# Mutations at the interface of an antibody Fv and chaperone protein DnaJ

Target, DnaJ from asterids (possibly a single domain): MGVDYYKILQVDRSAKDDDLKKAYRKLAMKWHPDKNPNNKKEAEAKFKQISEAYDVLSDPQRGRFMISSARKV

Starting Fv: VH: QVQLVESGGGLVKPGGSLRLSCVSSGFDYDLHIISWVRQAPGGGLEWVANIYLIVGSTYYVDSVKGRFTSSRDNTKNSLFLQLNSLRAEDTGIYYCTRITIRYDNWGQGTLVTVSS VL: DVVLTQSPLSLPVILGQPASISCRSSQSIDETLSFGQLNWFQQRPGQSPRRLIYKASNRDSGVPERFSGSGSGTDFTLEISRVEAEDVGIYYCMQSQISGQTFGQGTKVEIK

Modelled complex:
């Protein structure tokens, strides 16, 4: 039911800010639609997931709050 | 704590050029999407550009394609929007923004006036 | 391209009374995604816009409870349960995409 943002970024739950940044850069470069001209629909879907995961996890307060709230559901 | 500050607006004749800047503090803008939004006098908001620095991609509204280009200063947290071949229709206040599901950051805007 | 159509474009209101603004999208909007979501912004006279609502119905931080958003698919509504003097301004709905953003035309709210 809940979204596992750590799985989306392909990082361990113990990942720190630098690990999150590295993972996001790698996945963003791989899946940005402009980097995938022959597979734009899949790339867009992946890029949307990766961008949300990083947005949530990179904000210490918001990421912590959302992770807690997601676990309750 | 997060701030976006636009500058570089001014009065220019049709066909002229201006370079807008967006200086950011409180976040690493290389990892975020920065957008330009403009507003004509007495008018509504219009999206102008999305800049994805992490992958080197930019998107522009059709009316400015080929005339507006984005660049950055590698030594500063500064993003530039070069406005070329300006038209009267480009007149307005230009905001740089960071708007995501979690963030709503707007600068104060910089005024661009294109007039004979 | 997505087109957002607001109504009314001008909304004179009486202090303390409710107000309602409609935003209709030319294409269905999925609020479960980080992109493509429907937002509402307020712009007070002489100020930069600020977001009130994200993902159609979530109030942004610091937004008074009198503001609420609802809707799904193509039809969305912003409601102000009891209009206050500080609510004067222009309200925009907006959708964000990777390749751009779309704003509605704006609704000017003013006190009668």
């Amino acid at each position: 039911m809940g979204v596992d943002y750590y799985k989306i970024l392909q990082v361990d739950r113990s990942a720190k800010d630098d690990d999150l940044k590295k993972a996001y850069r790698k996945l963003a470069m791989k899946w940005h639609p402009d980097k995938n001209p022959n597979n734009k629909k899949e790339a867009e879907a992946k890029f949307k997931q990766i961008s949300e995961a990083y947005d949530v996890l990179s904000d210490p307060q918001r990421g912590r709050f959302m992770i807690s709230s997601a676990r309750k559901v | 704590q997060v701030q976006l500050v636009e500058s570089g607006g001014g009065l220019v004749k049709p066909g002229g050029s201006l370079r807008l800047s967006c200086v950011s503090s409180g976040f690493d803008y290389d990892l975020h999407i920065i957008s330009w939004v403009r507003q004509a006098p007495g008018g509504g908001l219009e999206w102008v550009a999305n800049i994805y620095l992490i992958v080197g991609s930019t998107y522009y509204v059709d009316s400015v394609k080929g005339r507006f280009t984005s660049s950055r200063d590698n030594t500063k947290n500064s993003l530039f929007l070069q406005l070329n071949s300006l038209r009267a229709e480009d007149t307005g206040i230009y905001y740089c923004t960071r708007i995501t599901i979690r963030y709503d950051n707007w600068g104060q805007g910089t005024l661009v006036t294109v007039s004979s | 391209d997505v087109v957002l159509t607001q109504s009314p474009l001008s909304l004179p209101v009486i202090l303390g009374q409710p107000a309602s603004i409609s935003c209709r999208s030319s294409q269905s909007i999925d609020e479960t995604l980080s992109f493509g979501q429907l937002n509402w912004f307020q712009q007070r006279p002489g100020q930069s816009p600020r977001r009130l609502i994200y993902k159609a119905s979530n109030r942004d931080s610091g937004v008074p409870e009198r503001f609420s958003g609802s809707g799904s698919g193509t039809d969305f509504t912003l409601e102000i349960s009891r209009v206050e003097a500080e609510d004067v301004g222009i309200y925009y709905c907006m959708q964000s995409q990777i390749s751009g953003q779309t704003f509605g035309q704006g609704t000017k709210v003013e006190i009668k």

The site was largely helical, running from K21 to R62 and including a loop residue, H32. Binder residues are marked HC (heavy chain) or LC (light chain) and numbered sequentially along each chain; unmarked residues belong to the target. All structures and outcomes were computed rather than measured, and may not reflect real binding. Each candidate was built on and compared with the reference, the best design up to that point.

## The heavy chain beside Y24 and R25

The HC I54->V variant was predicted to keep the affinity of the reference. In CDR-H2, isoleucine lay against Y24, R25 and A28, while the shorter valine reached only R25, at no evident cost here.

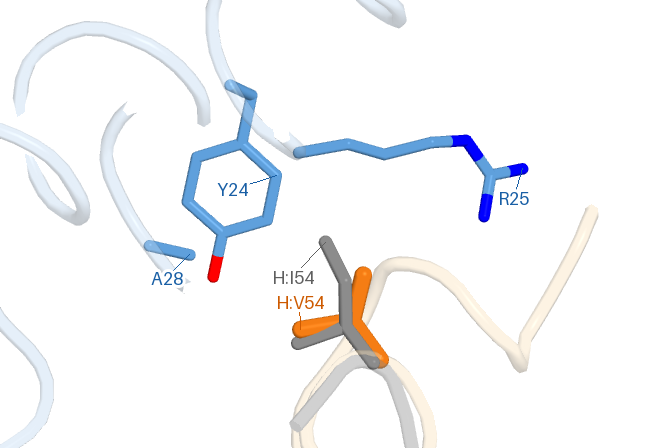
HC I54->V beside Y24, R25 and A28, with the old side chain gray, the new one orange and target residues blue. The close-ups each come from a single predicted structure, whose polar contacts are dashed; a bond that most other predictions lack is treated as absent in the text.

For HC L31->I, the predicted binding outlook was neutral. The isomer kept this CDR-H1 position's contacts with K21, R25 and Y54 and added Y24, suggesting that either branched hydrocarbon suited the pocket.

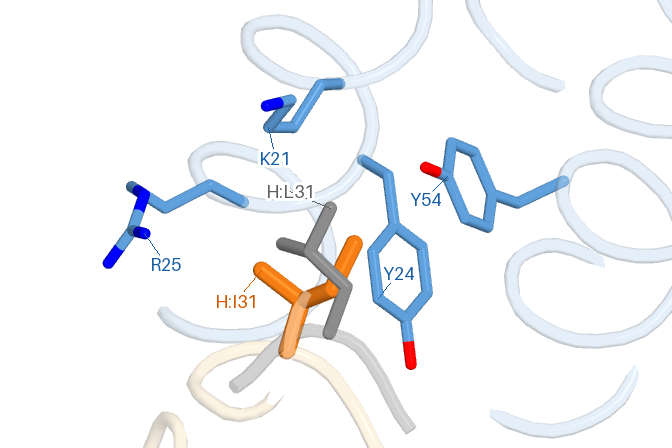
HC L31->I with K21, Y24, R25 and Y54.

## CDR-H3 and the light-chain loops

HC I101->M with LC S34->A seemed binding-neutral in the model. Methionine stayed against E52 and gained a backbone hydrogen bond to D55. In CDR-L1, alanine gave up serine's backbone bond to E52 and touched K48 instead, so gain and loss may have cancelled.

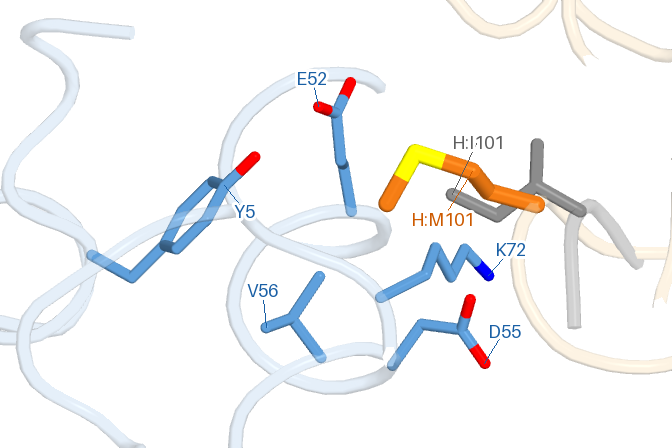
HC I101->M with target residues including E52, D55 and V56.

The candidate carrying HC Y103->E and LC L33->D was expected to match the reference. Tyrosine had only grazed D55, S58, D59 and R62, and glutamate made no lasting contact. The LC aspartate added a salt bridge to leucine's existing contact with K48, without net benefit.

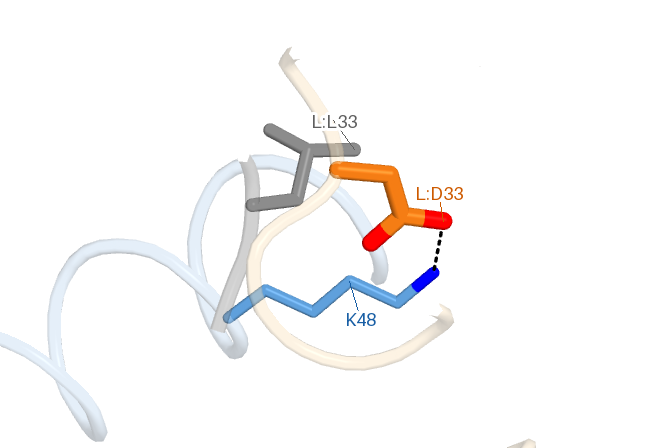
LC L33->D beside K48.

The computed outlook for HC D28->Q with LC I98->W was likewise neutral. HC position 28 remained marginal to K21. In CDR-L3, tryptophan kept the contacts with P33, E44 and F47, reached H32 and formed a backbone hydrogen bond to E44. However, the pose shifted, and HC S57 traded its bond to D34 for one to H32.

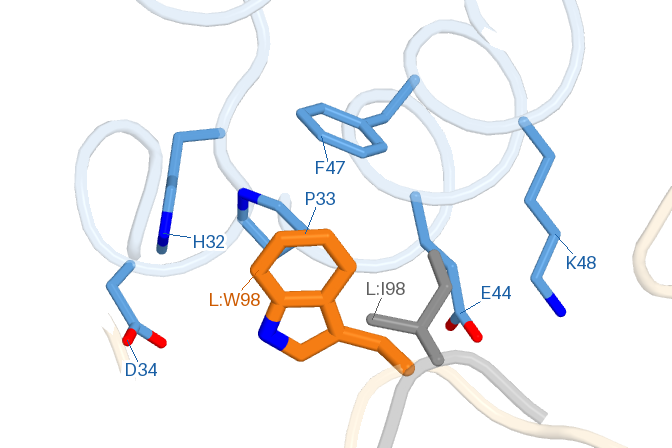
LC I98->W with target residues including H32, P33, E44 and F47.

## CDR-H3 and the surface around D55

HC V55->S with HC R102->E appeared to hurt predicted binding severely. Valine had rested against M29 and H32, and the arginine residue had met D55 and R62 through packing and backbone hydrogen bonds. The mutant could not be placed reliably on the target. Lost hydrophobic contact or repulsion between glutamate and D55 were both plausible causes.

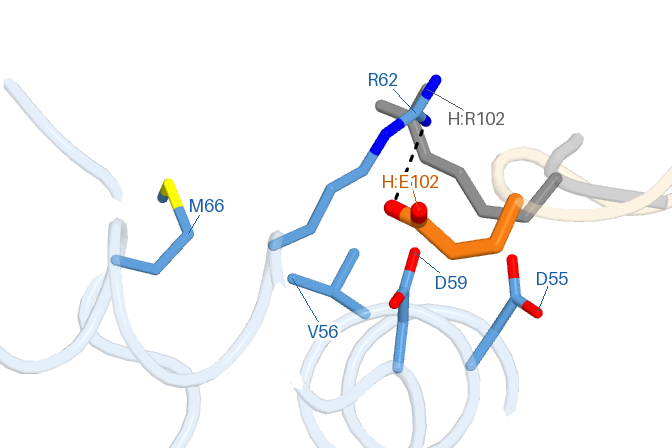
HC R102->E with target residues including D55, D59 and R62.

The variant with HC R102->H and LC D60->L was predicted to retain affinity. Histidine exchanged the D55 and R62 contacts for one with V56, while LC position 60, in CDR-L2, stayed clear of the target. Arginine therefore seemed dispensable at HC position 102.

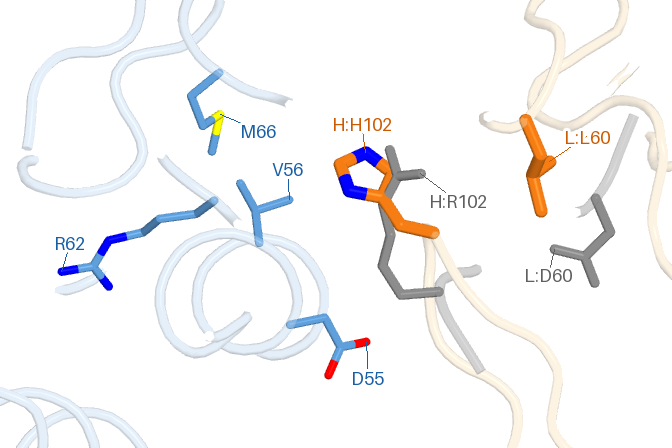
HC R102->H and LC D60->L, with D55, V56, R62 and M66.

For LC D60->Y alone, the modelled outlook was neutral. Neither aspartate nor tyrosine engaged the target steadily.

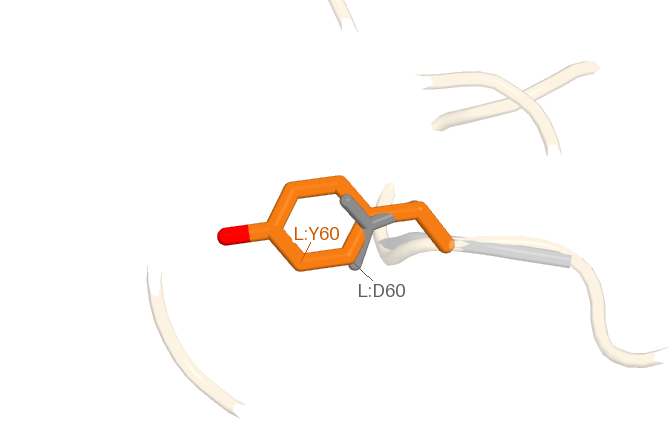
LC D60->Y, with the old binder laid onto the new pose and no target residue close enough to draw.

HC R102->F with HC Y103->R seemed to help binding in the model, and the pair entered the reference. Phenylalanine preserved the backbone bonds to D55 and R62 and added packing against V56. Arginine replaced tyrosine's glancing contacts with a salt bridge to D55, hydrogen bonds to the D55 backbone and S58, and contact with D59. Its charge plausibly suited this acidic patch, although neither mutation was tested alone.

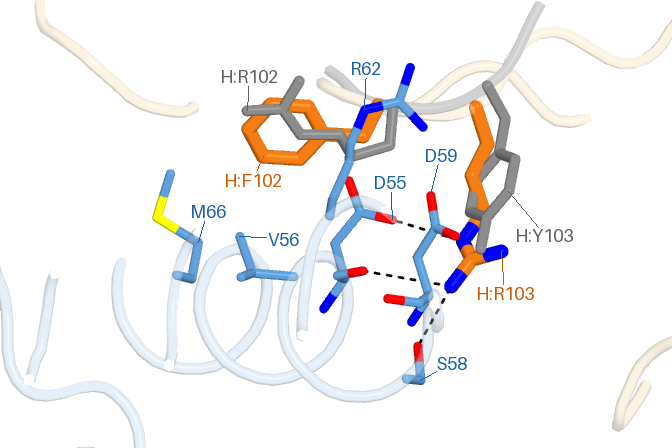
HC R102->F and HC Y103->R with target residues including D55, V56, S58, D59 and R62.

The candidate combining HC I54->V and HC R103->Y was predicted to lose affinity. Valine lost Y24. Tyrosine still touched D55 and D59 and bonded to the D55 backbone, but lacked the salt bridge and the S58 bond. Since valine had been tolerated earlier, removing arginine was the likelier cause.

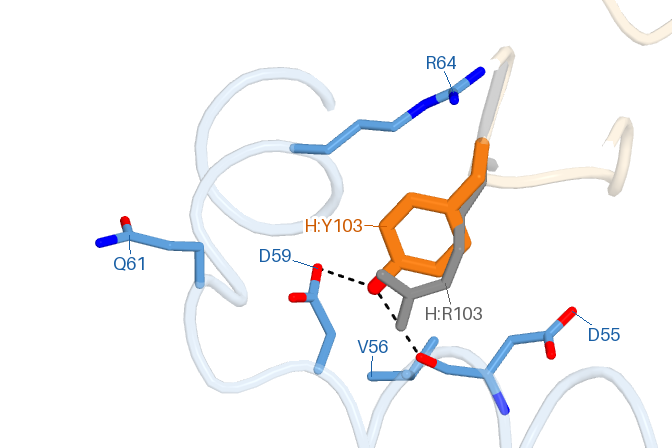
HC R103->Y near D55, V56 and D59, with the old binder laid onto the new pose.

The predicted outlook for HC I101->R was positive, and this mutation was carried forward. Isoleucine had offered E52 only nonpolar contact. Arginine kept that contact and added a salt bridge to E52 and a backbone hydrogen bond to D55. Methionine had made the same backbone bond without net gain, pointing to the polar pairing with E52 as the benefit.

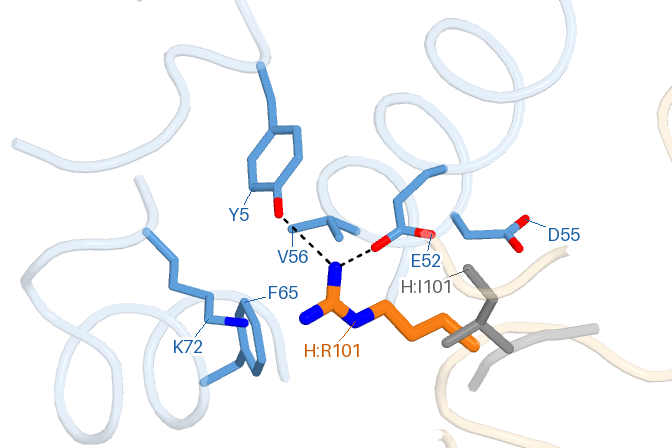
HC I101->R with target residues including Y5, E52 and D55.

HC R101->K with HC R103->N seemed to weaken modelled binding. Lysine kept the E52 salt bridge but lost the backbone bond to D55. HC R103, which in this reference paired with D59 and hydrogen-bonded to Q61, gave way to an asparagine bonded only to D55. LC S34 also lost its backbone bond to E52. The result was consistent with a preference for charge at HC position 103, without isolating it.

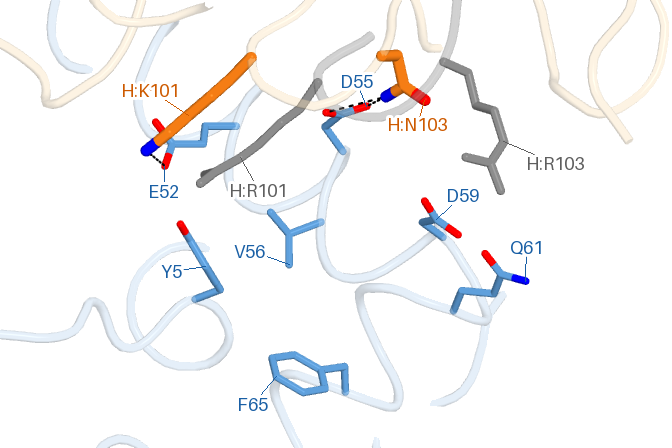
HC R101->K and HC R103->N with target residues including E52, D55, D59 and Q61.

## Contacts across the wider site

The HC S57->T variant was expected to lose affinity. In CDR-H2, serine had touched and hydrogen-bonded to D34, whereas threonine turned to H32, and HC L31 lost contact with R25. A similar change of partner had been tolerated earlier, so the contacts did not fully explain the decline. The extra methyl group may have fitted poorly.

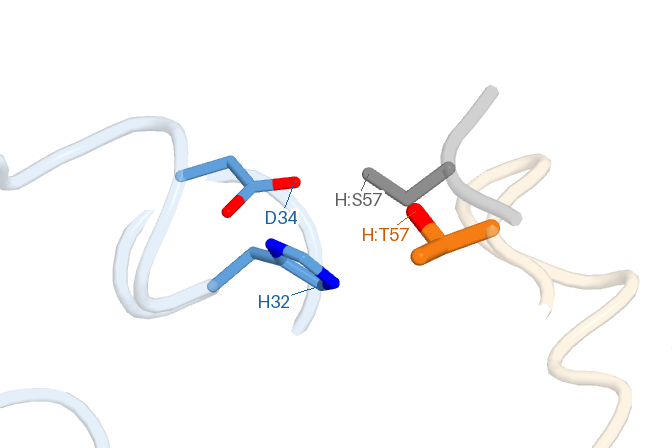
HC S57->T with H32 and D34.

For HC D30->E with HC T100->S, the computed outlook was positive, and both mutations joined the reference. Aspartate had scarcely reached R25, while the longer glutamate formed a salt bridge with it. Serine hydrogen-bonded to D55, which threonine had merely touched in the preceding reference. HC F102 and HC R103 also regained bonds to D55. Either mutation could have supplied the gain.

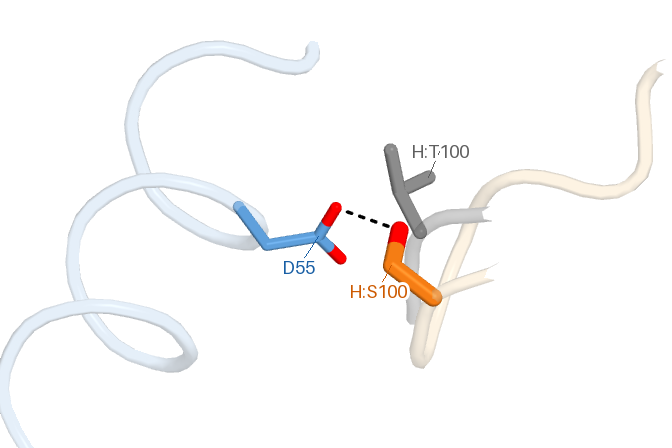
HC T100->S beside D55.

HC I54->V with LC Q97->H appeared to hurt predicted binding. Valine again lost Y24 and A28, and LC I98 lost K48. Neither residue at LC position 97 held a contact with the target. Isoleucine's greater reach may have mattered more in this background, though an indirect effect of histidine remained possible.

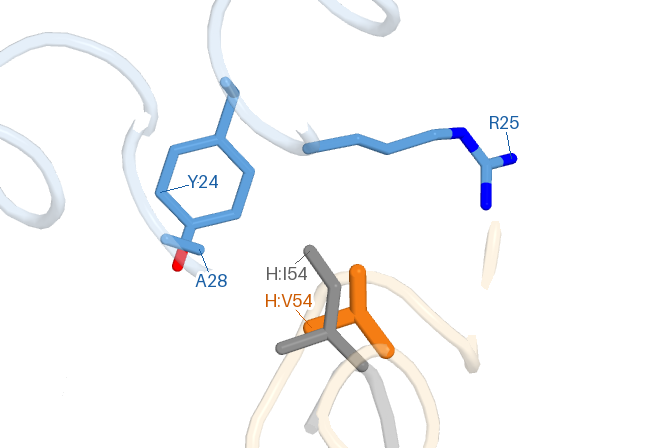
HC I54->V with Y24, R25 and A28.

The LC E31->L variant was predicted to lose a great deal of affinity. This CDR-L1 glutamate had formed a salt bridge with K48, and leucine made no stable contact. LC L33 also came away from K48 and Q49, and HC F102 lost its backbone bond to D55. The charge pair thus seemed to anchor more than its immediate surroundings.

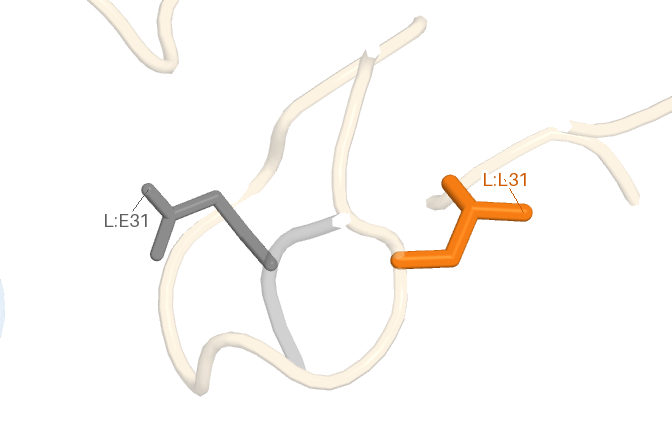
LC E31->L, with the old binder laid onto the new pose and no target residue close enough to draw.

The modelled outlook for HC R101->T with LC Q97->H was neutral. Threonine replaced arginine's E52 salt bridge and Y5 hydrogen bond with a hydrogen bond to E52, while histidine again stayed off the target. LC K55 formed a new salt bridge to E52, which may have compensated.

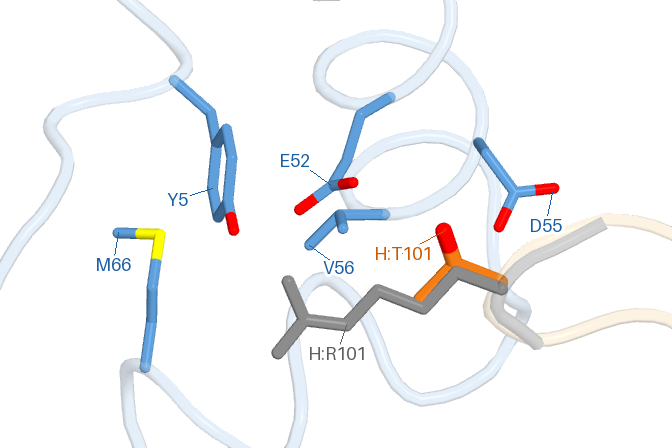
HC R101->T with target residues including Y5, E52 and D55.

## The resulting interface

Best design: VH: QVQLVESGGGLVKPGGSLRLSCVSSGFDYELHIISWVRQAPGGGLEWVANIYLIVGSTYYVDSVKGRFTSSRDNTKNSLFLQLNSLRAEDTGIYYCTRISRFRDNWGQGTLVTVSS VL: DVVLTQSPLSLPVILGQPASISCRSSQSIDETLSFGQLNWFQQRPGQSPRRLIYKASNRDSGVPERFSGSGSGTDFTLEISRVEAEDVGIYYCMQSQISGQTFGQGTKVEIK

This design carried HC D30->E, T100->S, I101->R, R102->F and Y103->R. It was predicted to bind far better than the starting Fv, with moderate confidence in the modelled interface.

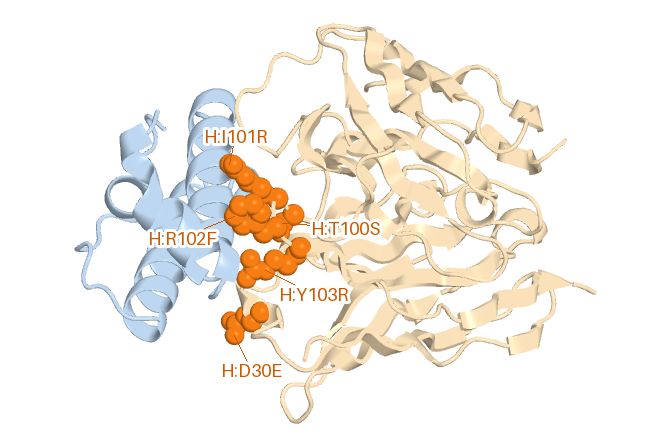
The final complex, with the target pale blue, the binder pale orange and side chains that differ from the start as orange spheres.

The predictions favored charge complementarity across the site. Around E52, D55 and D59, they favored arginine at HC 103 and a polar partner for E52 at HC 101, where threonine could stand in for arginine. These were accompanied by serine at HC 100 and phenylalanine at HC 102, against V56 and R62. The basic residues were matched by acids: LC E31 at K48, the clearest single requirement, and HC E30 and HC D28 at R25 and K21.

Between these charged regions, the favored design kept hydrophobic side chains at HC 31, 52, 54 and 55 and LC 33, 35 and 98, with HC S57 and HC Y59 bonding to D34. The predictions argued against leucine at LC 31, threonine at HC 57, and serine at HC 55 combined with glutamate at HC 102. On evidence from paired mutations, they also discouraged removing the charge at HC 103 or shortening HC I54.